Design review of a minibinder against a hemerythrin-like metal-binding protein

The target was a hemerythrin-like metal-binding protein from Cyanophyceae.

Target sequence: MTTTLTNPIACWQEKYLTGNLQVDRQHQQIFEIVNALHEAVVARESIYRLQELLEYLATHTIEHFQSEESLMMAVDYPDYDRHKQNHDRLLSVVDSLLLQIHDCHTVTITTDITQFLTDWLTHHIKGEDRKMIHFLQNRAYSALCSNPN

Starting binder, 93 residues: DDDDRFDAKFYAVRIIIQFNREVRNGGDVDELRKAVEEILKEFKEENPDAPEYYRTLKEAAYEALEELREPPSGGDEDELLEFAARELFRLLQ

Computed backbone of the complex, before any changes:
């Protein structure tokens, strides 16, 4: 029957938690959108459904990245440039897919592309986002404690 | 390393998108090849210390171009593009 539809490509796991509630909720929502996109690709759903899901992905991803980038800028995060470059590269892929739909009234999104989105998300969360959250938490604790030295 | 591999995959996705755009807009193969070569040049400039990934990406891109010239019997554009995308990602595993 639809066993592939019951096996999400972006399977959320507790090991992906960063410890920041807002960031973790946003990551989980993006996982859900990638899963919906993957299921629509496998089911060969209409271009209108694919466009809807891509726009939803773009909106939530842009909001999430902008929130992280603002936090990083506020504390002069030392790896800001590298972290933002990774964000910009992902957004350029999503924007290019949306532009293809706009220009061509069709898009071919393969399961390789939804697998790439999943792999990117898990890699980015476990690496760059954890480093950022750890830095932000340490800076916040230092500011609350008011170091006399 | 993992960062170079993910960067190569980003460029592979950009190449796949370019394939879809040029084939579906009725673009000719010379325009597609030119666009792909600009993407490969950008990867080489951004990743000068990753020559094996550049070689692998370049080989995969040209194999995908060749698949478009000699499609499987009876294939349509959607099936051909899906096949080319799958080959490109397989070579980057």
């Amino acid at each position: 029957m639809t066993t592939t539809l019951t096996n999400p490509i972006a399977c959320w796991q507790e090991k992906y938690l960063t410890g920041n509630l807002q960031v973790d909720r946003q990551h989980q929502q993006i996982f859900e959108i990638v899963n919906a996109l993957h299921e629509a690709v496998v089911a060969r759903e209409s271009i209108y459904r694919l466009q809807e899901l891509l726009e939803y992905l773009a909106t939530h991803t842009i909001e999430h990245f902008q929130s992280e980038e603002s936090l990083m800028m506020a504390v002069d995060y030392p790896d800001y440039d590298r972290h933002k470059q990774n964000h910009d590269r992902l957004l350029s892929v999503v924007d290019s897919l949306l532009l293809q739909i706009h220009d061509c009234h069709t898009v071919t999104i393969t399961t390789d592309i939804t697998q790439f989105l999943t792999d990117w998300l898990t890699h980015h969360i476990k690496g760059e986002d954890r480093k950022m959250i750890h830095f932000l938490q340490n800076r916040a604790y230092s500011a609350l404690c008011s170091n006399p030295n | 390393d993992d960062d170079d591999r993910f960067d190569a995959k980003f460029y592979a996705v950009r190449i796949i998108i370019q394939f879809n755009r040029e084939v579906r807009n009725g673009g000719d193969v010379d325009e597609l090849r030119k666009a792909v070569e600009e993407i490969l040049k950008e990867f080489k400039e951004e990743n000068p210390d990753a020559p094996e990934y550049y070689r692998t990406l370049k080989e995969a891109a040209y194999e995908a171009l060749e698949e478009l010239r000699e499609p499987p019997s009876g294939g349509d554009e959607d099936e051909l593009l899906e096949f080319a995308a799958r080959e490109l990602f397989r070579l980057l595993q």

Every structure and binding effect described here was predicted by computation, and none was measured.

Following N47E, the target was predicted to be bound about as well as by the starting design. Asn47, in a binder loop, had no steady contact with the target, whereas glutamate formed salt bridges with the target's Arg82 and Arg89. The binder's Tyr11 also gained a hydrogen bond to Arg89, but its Asp3 lost a salt bridge to Arg82. The new charge pairs may have partly just replaced the old one, and exposed salt bridges often add little because water competes for them. The mutation was not kept.

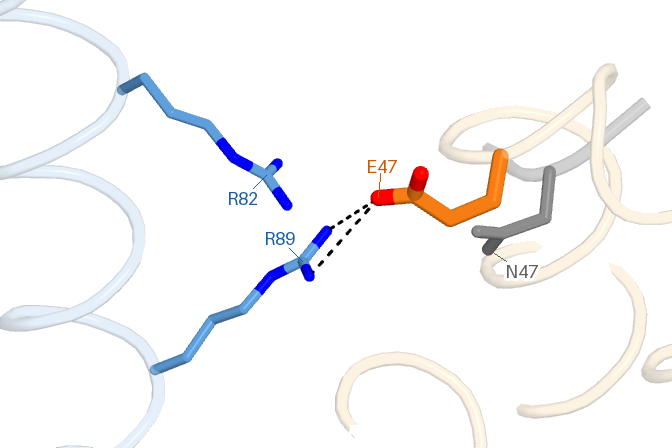
N47E beside the target's Arg82 and Arg89, with the old side chain in gray, the new one in orange and target residues in blue. These views use one predicted model apiece and draw its polar contacts as dashes; only those that persist from model to model count as bonds in the text.

The bottom line on D3I with V13M, both in the binder's first helix, was essentially unaffected predicted binding. Ile3 gave up the salt bridge to the target's Arg82 and found no steady partner. Val13 had rested against the target's Val93 and Phe116; methionine kept Val93 and reached Ile113 in place of Phe116, while the binder's Leu97-facing Ile17 lost that target contact. One hydrophobic arrangement seemed to have been traded for another, and the starting design stayed in place.

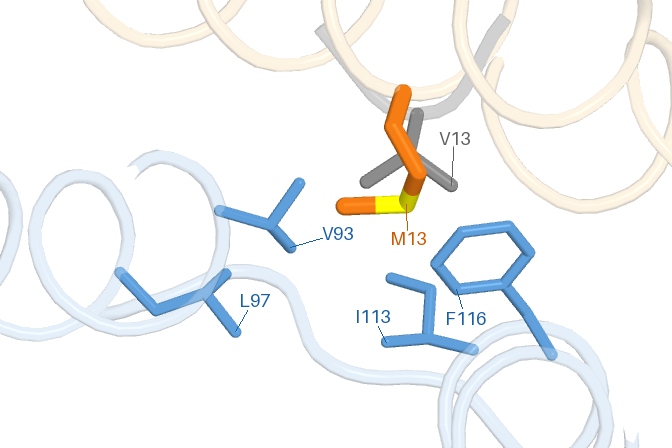
V13M with the target's Val93, Leu97, Ile113 and Phe116.

N20P and R86A on the binder left computed binding roughly flat. Asn20, in the first helix, had lain against the target's Gln100 and Thr108 and hydrogen-bonded to Thr108. Proline kept only the packing on Thr108, although the binder's Ile17 gained a backbone hydrogen bond to Gln100. Position 86, in the fourth helix, only grazed the target's Asp112 as either arginine or alanine. Proline usually strains a helix, and the contacts did not explain why it was tolerated here. Neither mutation was retained.

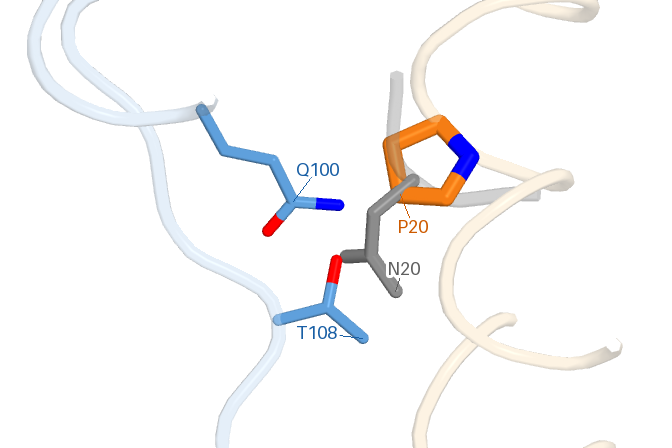
N20P with the target's Gln100 and Thr108.

Predicted affinity after N20K and F89W stood below that of the starting design. Besides the contacts of Asn20, this pair put at stake the packing of the binder's Phe89, in the fourth helix, against the target's Asp112 and Phe116. The complex could not be modeled with confidence, so no new contacts could be described. Both replacements were larger and may have crowded the interface, but neither could be singled out, and both were dropped.

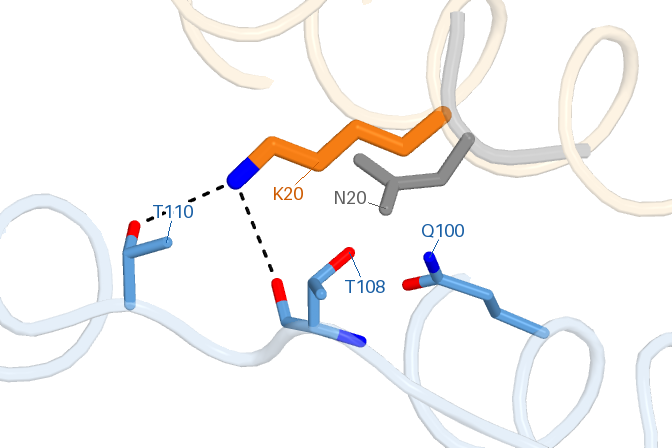
N20K with the target's Gln100, Thr108 and Thr110.

The next design modeled was I17L, and it appeared to enhance binding to the target. Leucine at this first-helix position lay against the target's Ser96 and Leu97, just as isoleucine had. The new contacts came in the binder's fourth helix, where Asp78 hydrogen-bonded to the target's Thr108 and Ala85 settled against Thr110. Leucine branches farther from the backbone and suits a helix better, so it may have let the binder seat more closely on the target loop carrying those threonines. This became the best design so far and the base for what followed.

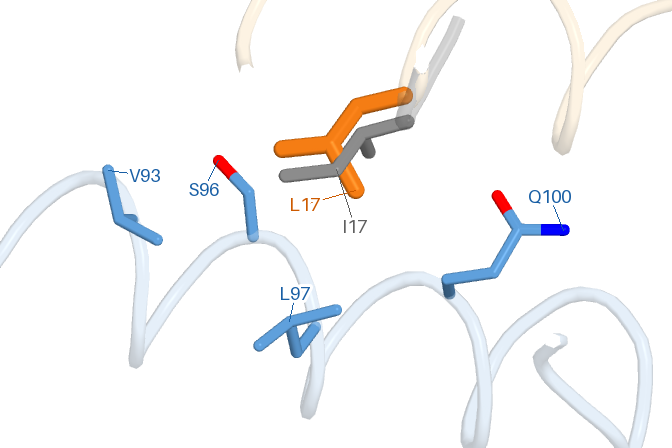
I17L with the target's Val93, Ser96, Leu97 and Gln100.

I'd call A85R a predicted loser for binding the target, compared with the I17L design. Arginine kept the contact that Ala85 had made with the target's Thr110, and added packing and a salt bridge with Asp112. The binder's Leu17 also gained a backbone hydrogen bond to the target's Gln100. In the same helix, however, Asp3 lost the target's Arg82, and Phe10 lost Leu90 and Trp120. A long side chain in a space suited to alanine may have shifted the binder, at a cost the salt bridge did not repay. Alanine stayed.

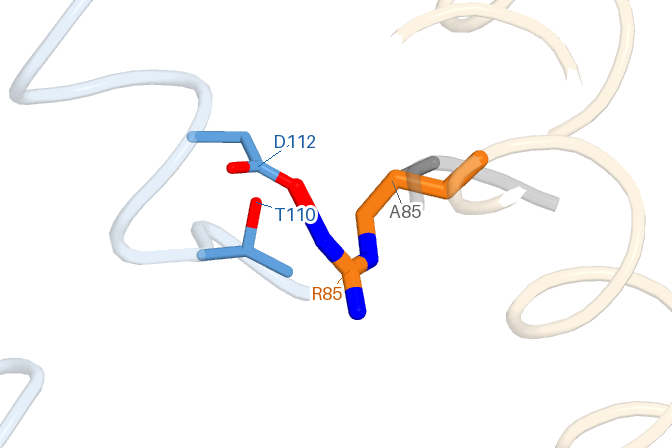
A85R with the target's Thr110 and Asp112.

Following F89M, the target was expected to be bound about as well as by the best design so far. Methionine kept the contact with the target's Asp112 but lacked the one the ring had made with Phe116. The binder's Leu17 exchanged the target's Ser96 for Val93, and Phe10 again lost Leu90 and Trp120. An aromatic ring at binder position 89 therefore seemed dispensable, and those Phe10 losses alone were unlikely to explain the A85R result. The mutation was not adopted.

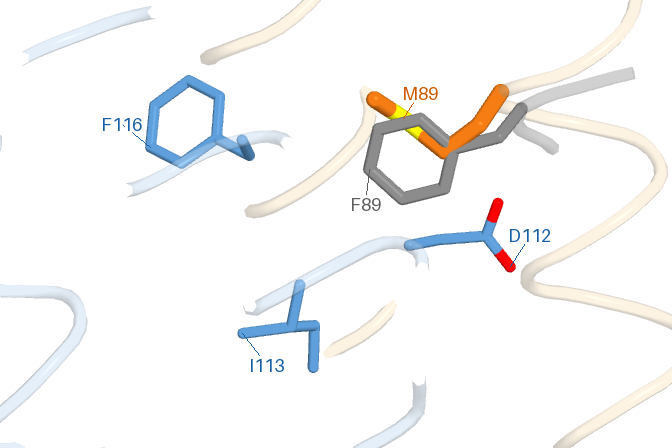
F89M with the target's Asp112, Ile113 and Phe116.

For F6L with R24Q, both in the first helix, the bottom line was little change in predicted binding. Leucine kept the packing of Phe6 against the target's Asp119, Trp120 and His123 and added Phe116. Arg24 had touched the target's Thr106 and hydrogen-bonded to Thr108; glutamine lay against Cys104 and Thr106 and moved the hydrogen bond to Thr106. Elsewhere, the binder's Asp3 lost its salt bridge, and Leu17 traded Ser96 for the backbone bond to Gln100. Each replacement appeared to do a job much like the original's, and the pair was set aside.

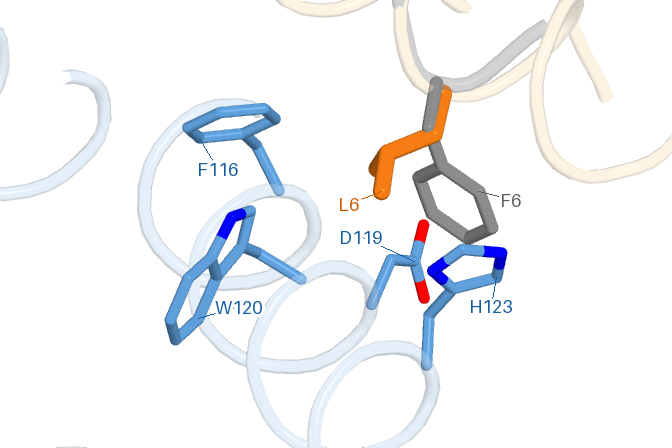
F6L with the target's Phe116, Asp119, Trp120 and His123.

F10W on the binder gave computed binding about even with the best design so far. Phe10, in the first helix, had nestled among the target's Arg89, Leu90, Val93, Phe116 and Trp120. Tryptophan kept only Arg89 and Phe116 but hydrogen-bonded to the backbone of Arg89, and the binder's Leu17 made the same trade of Ser96 for Gln100. The new polar contact may have offset a poorer fit of the larger ring. Phenylalanine was retained.

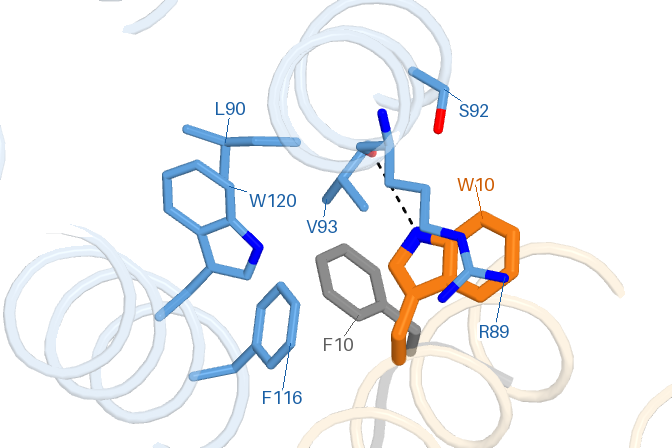
F10W with the target's Arg89, Leu90, Ser92, Val93, Phe116 and Trp120.

Modeled affinity after F10Y stood about level with that of the best design so far. Tyrosine held on to the target's Arg89, Val93 and Phe116, but not Leu90 or Trp120, and the binder's Asp3 lost its salt bridge. Together with the tryptophan result, this suggested that the site accepted various aromatic rings without rewarding extra size or polarity. The mutation was not carried forward.

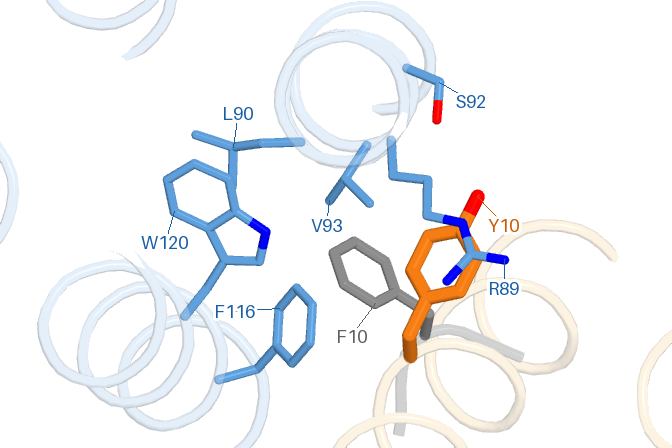
F10Y with the target's Arg89, Leu90, Ser92, Val93, Phe116 and Trp120.

Another design modeled L81F, in the fourth helix, and it appeared to impair binding to the target. Phenylalanine sat against the target's Thr108 as leucine had, but the binder's Asn20 lost its hydrogen bond to the Thr108 backbone and Asp78 lost its bond to the same residue. The binder's Glu82 also lost a salt bridge with the target's Arg44. New hydrogen bonds from Leu17 and Asn20 to the target's Gln100 did not make up the difference. The rigid ring probably disturbed the close fit around the loop, and leucine stayed.

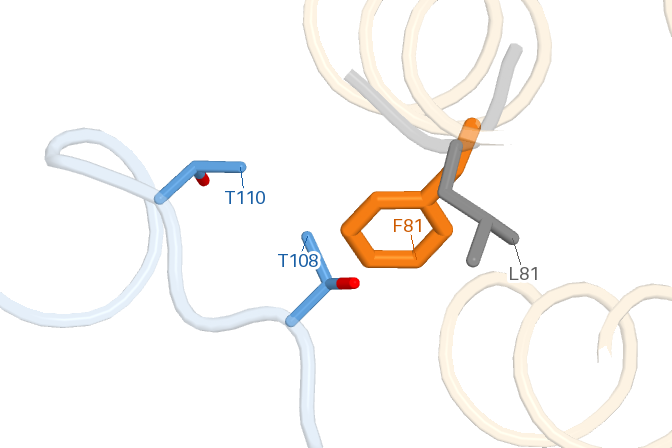
L81F with the target's Thr108 and Thr110.

I'd call D78Y with L81Q a loser for binding the target, as predicted against the best design so far. Tyr78 made no steady contact where aspartate had hydrogen-bonded to the target's Thr108, and Gln81 replaced leucine's packing with a hydrogen bond to the Thr108 backbone. The binder's Asn20 and Arg24 both lost their bonds to Thr108, and Glu82 lost the target's Arg44, although Leu17 gained the backbone bond to Gln100. The blame could not be divided, but the network around Thr108 again looked sensitive. Both mutations were discarded.

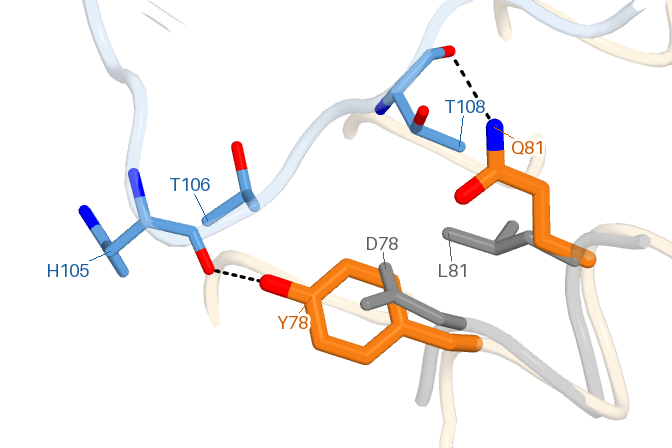
D78Y and L81Q with the target's His105, Thr106 and Thr108.

Following V13A, the target was predicted to be bound more weakly than by the best design so far. In that design Val13 touched the target's Val93, Ile113 and Phe116, and alanine reached only Phe116. The binder's Phe10 lost Leu90 and Trp120 and its Leu17 lost Ser96, while Ala85 picked up the target's Asp112. Since methionine had been tolerated here alongside D3I, the likely problem was too little hydrophobic bulk to fill the space. Valine was kept.

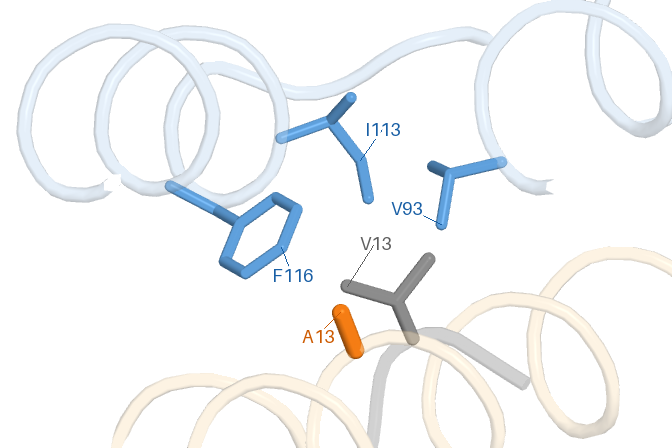
V13A with the target's Val93, Ile113 and Phe116.

The bottom line on D3Y with N20H was far poorer predicted binding than for the best design so far. Tyr3 hydrogen-bonded to the target's Arg89, replacing aspartate's salt bridge to Arg82 and hydrogen bond to His123. His20 looked well connected, bonding to the target's Gln100 and Thr108, as asparagine had, and packing against both and Val107. Yet the binder's Asp78 lost Thr108 and its Glu82 lost Arg44. The larger ring at position 20 may have displaced the fourth helix, but neither mutation was tested alone, and the contacts did not account for so large a drop. Neither was kept.

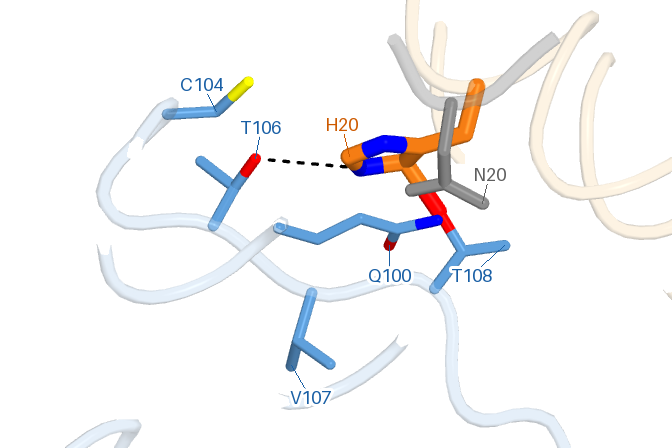
N20H with the target's Gln100, Cys104, Thr106, Val107 and Thr108.

F6M and R21Y on the binder sent predicted binding far above that of the best design so far. Methionine packed against the target's Asp119, Trp120 and His123, as Phe6 had. Farther along the first helix, Tyr21 gave up arginine's salt bridge with the target's Asp103 and lay against Cys104. The binder's Leu17 traded Ser96 for the backbone bond to Gln100, a change also seen in designs that gained nothing. Flexible methionine may have fitted its site better, and tyrosine may have usefully covered the cysteine, but their contributions could not be separated. Both were kept.

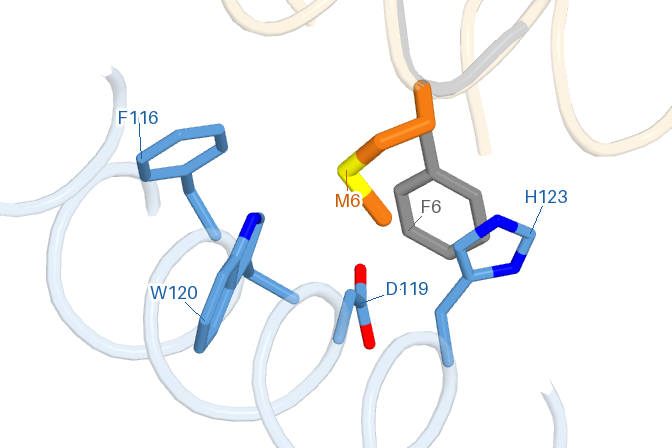
F6M with the target's Phe116, Asp119, Trp120 and His123.

The best design overall carried F6M, I17L and R21Y. It was predicted to bind far better than the starting design, and its interface was modeled with confidence.

Final binder: DDDDRMDAKFYAVRIILQFNYEVRNGGDVDELRKAVEEILKEFKEENPDAPEYYRTLKEAAYEALEELREPPSGGDEDELLEFAARELFRLLQ

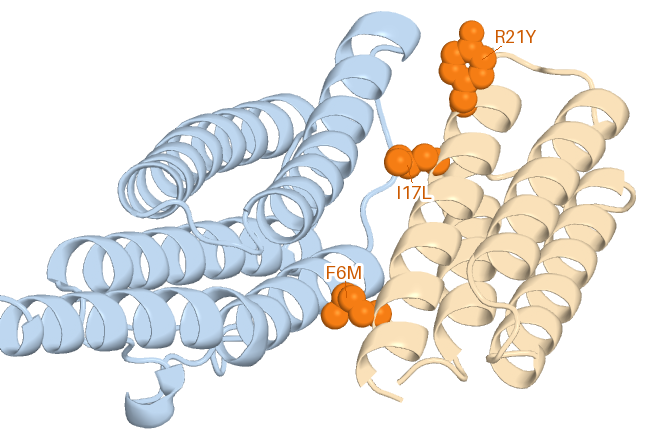
The whole final complex, with the target in pale blue, the binder in pale orange and the side chains that differ from the start as orange spheres.

The predictions favored a hydrophobic face on the binder's first helix, laid across the target's helical surface from Arg89 to Gln100 and from Ile113 to His123. That meant an aromatic ring at position 10, more bulk than alanine at 13, and leucine over isoleucine at 17. Methionine at 6 and tyrosine at 21, the latter against the target's Cys104, were favored as a pair. Binder position 89 accepted phenylalanine or methionine.

At the target's loop from Thr106 to Thr110, the predictions favored a close fit, with the binder's Asn20, Arg24 and Asp78 hydrogen-bonding to Thr108, Leu81 packed against it and a small Ala85 against Thr110. They disfavored phenylalanine at 81 and arginine at 85, as well as the paired mutations that put lysine or histidine at 20, or tyrosine at 78 with glutamine at 81. Added salt bridges brought no predicted gain, so good packing and room for the loop looked like better priorities than extra charge.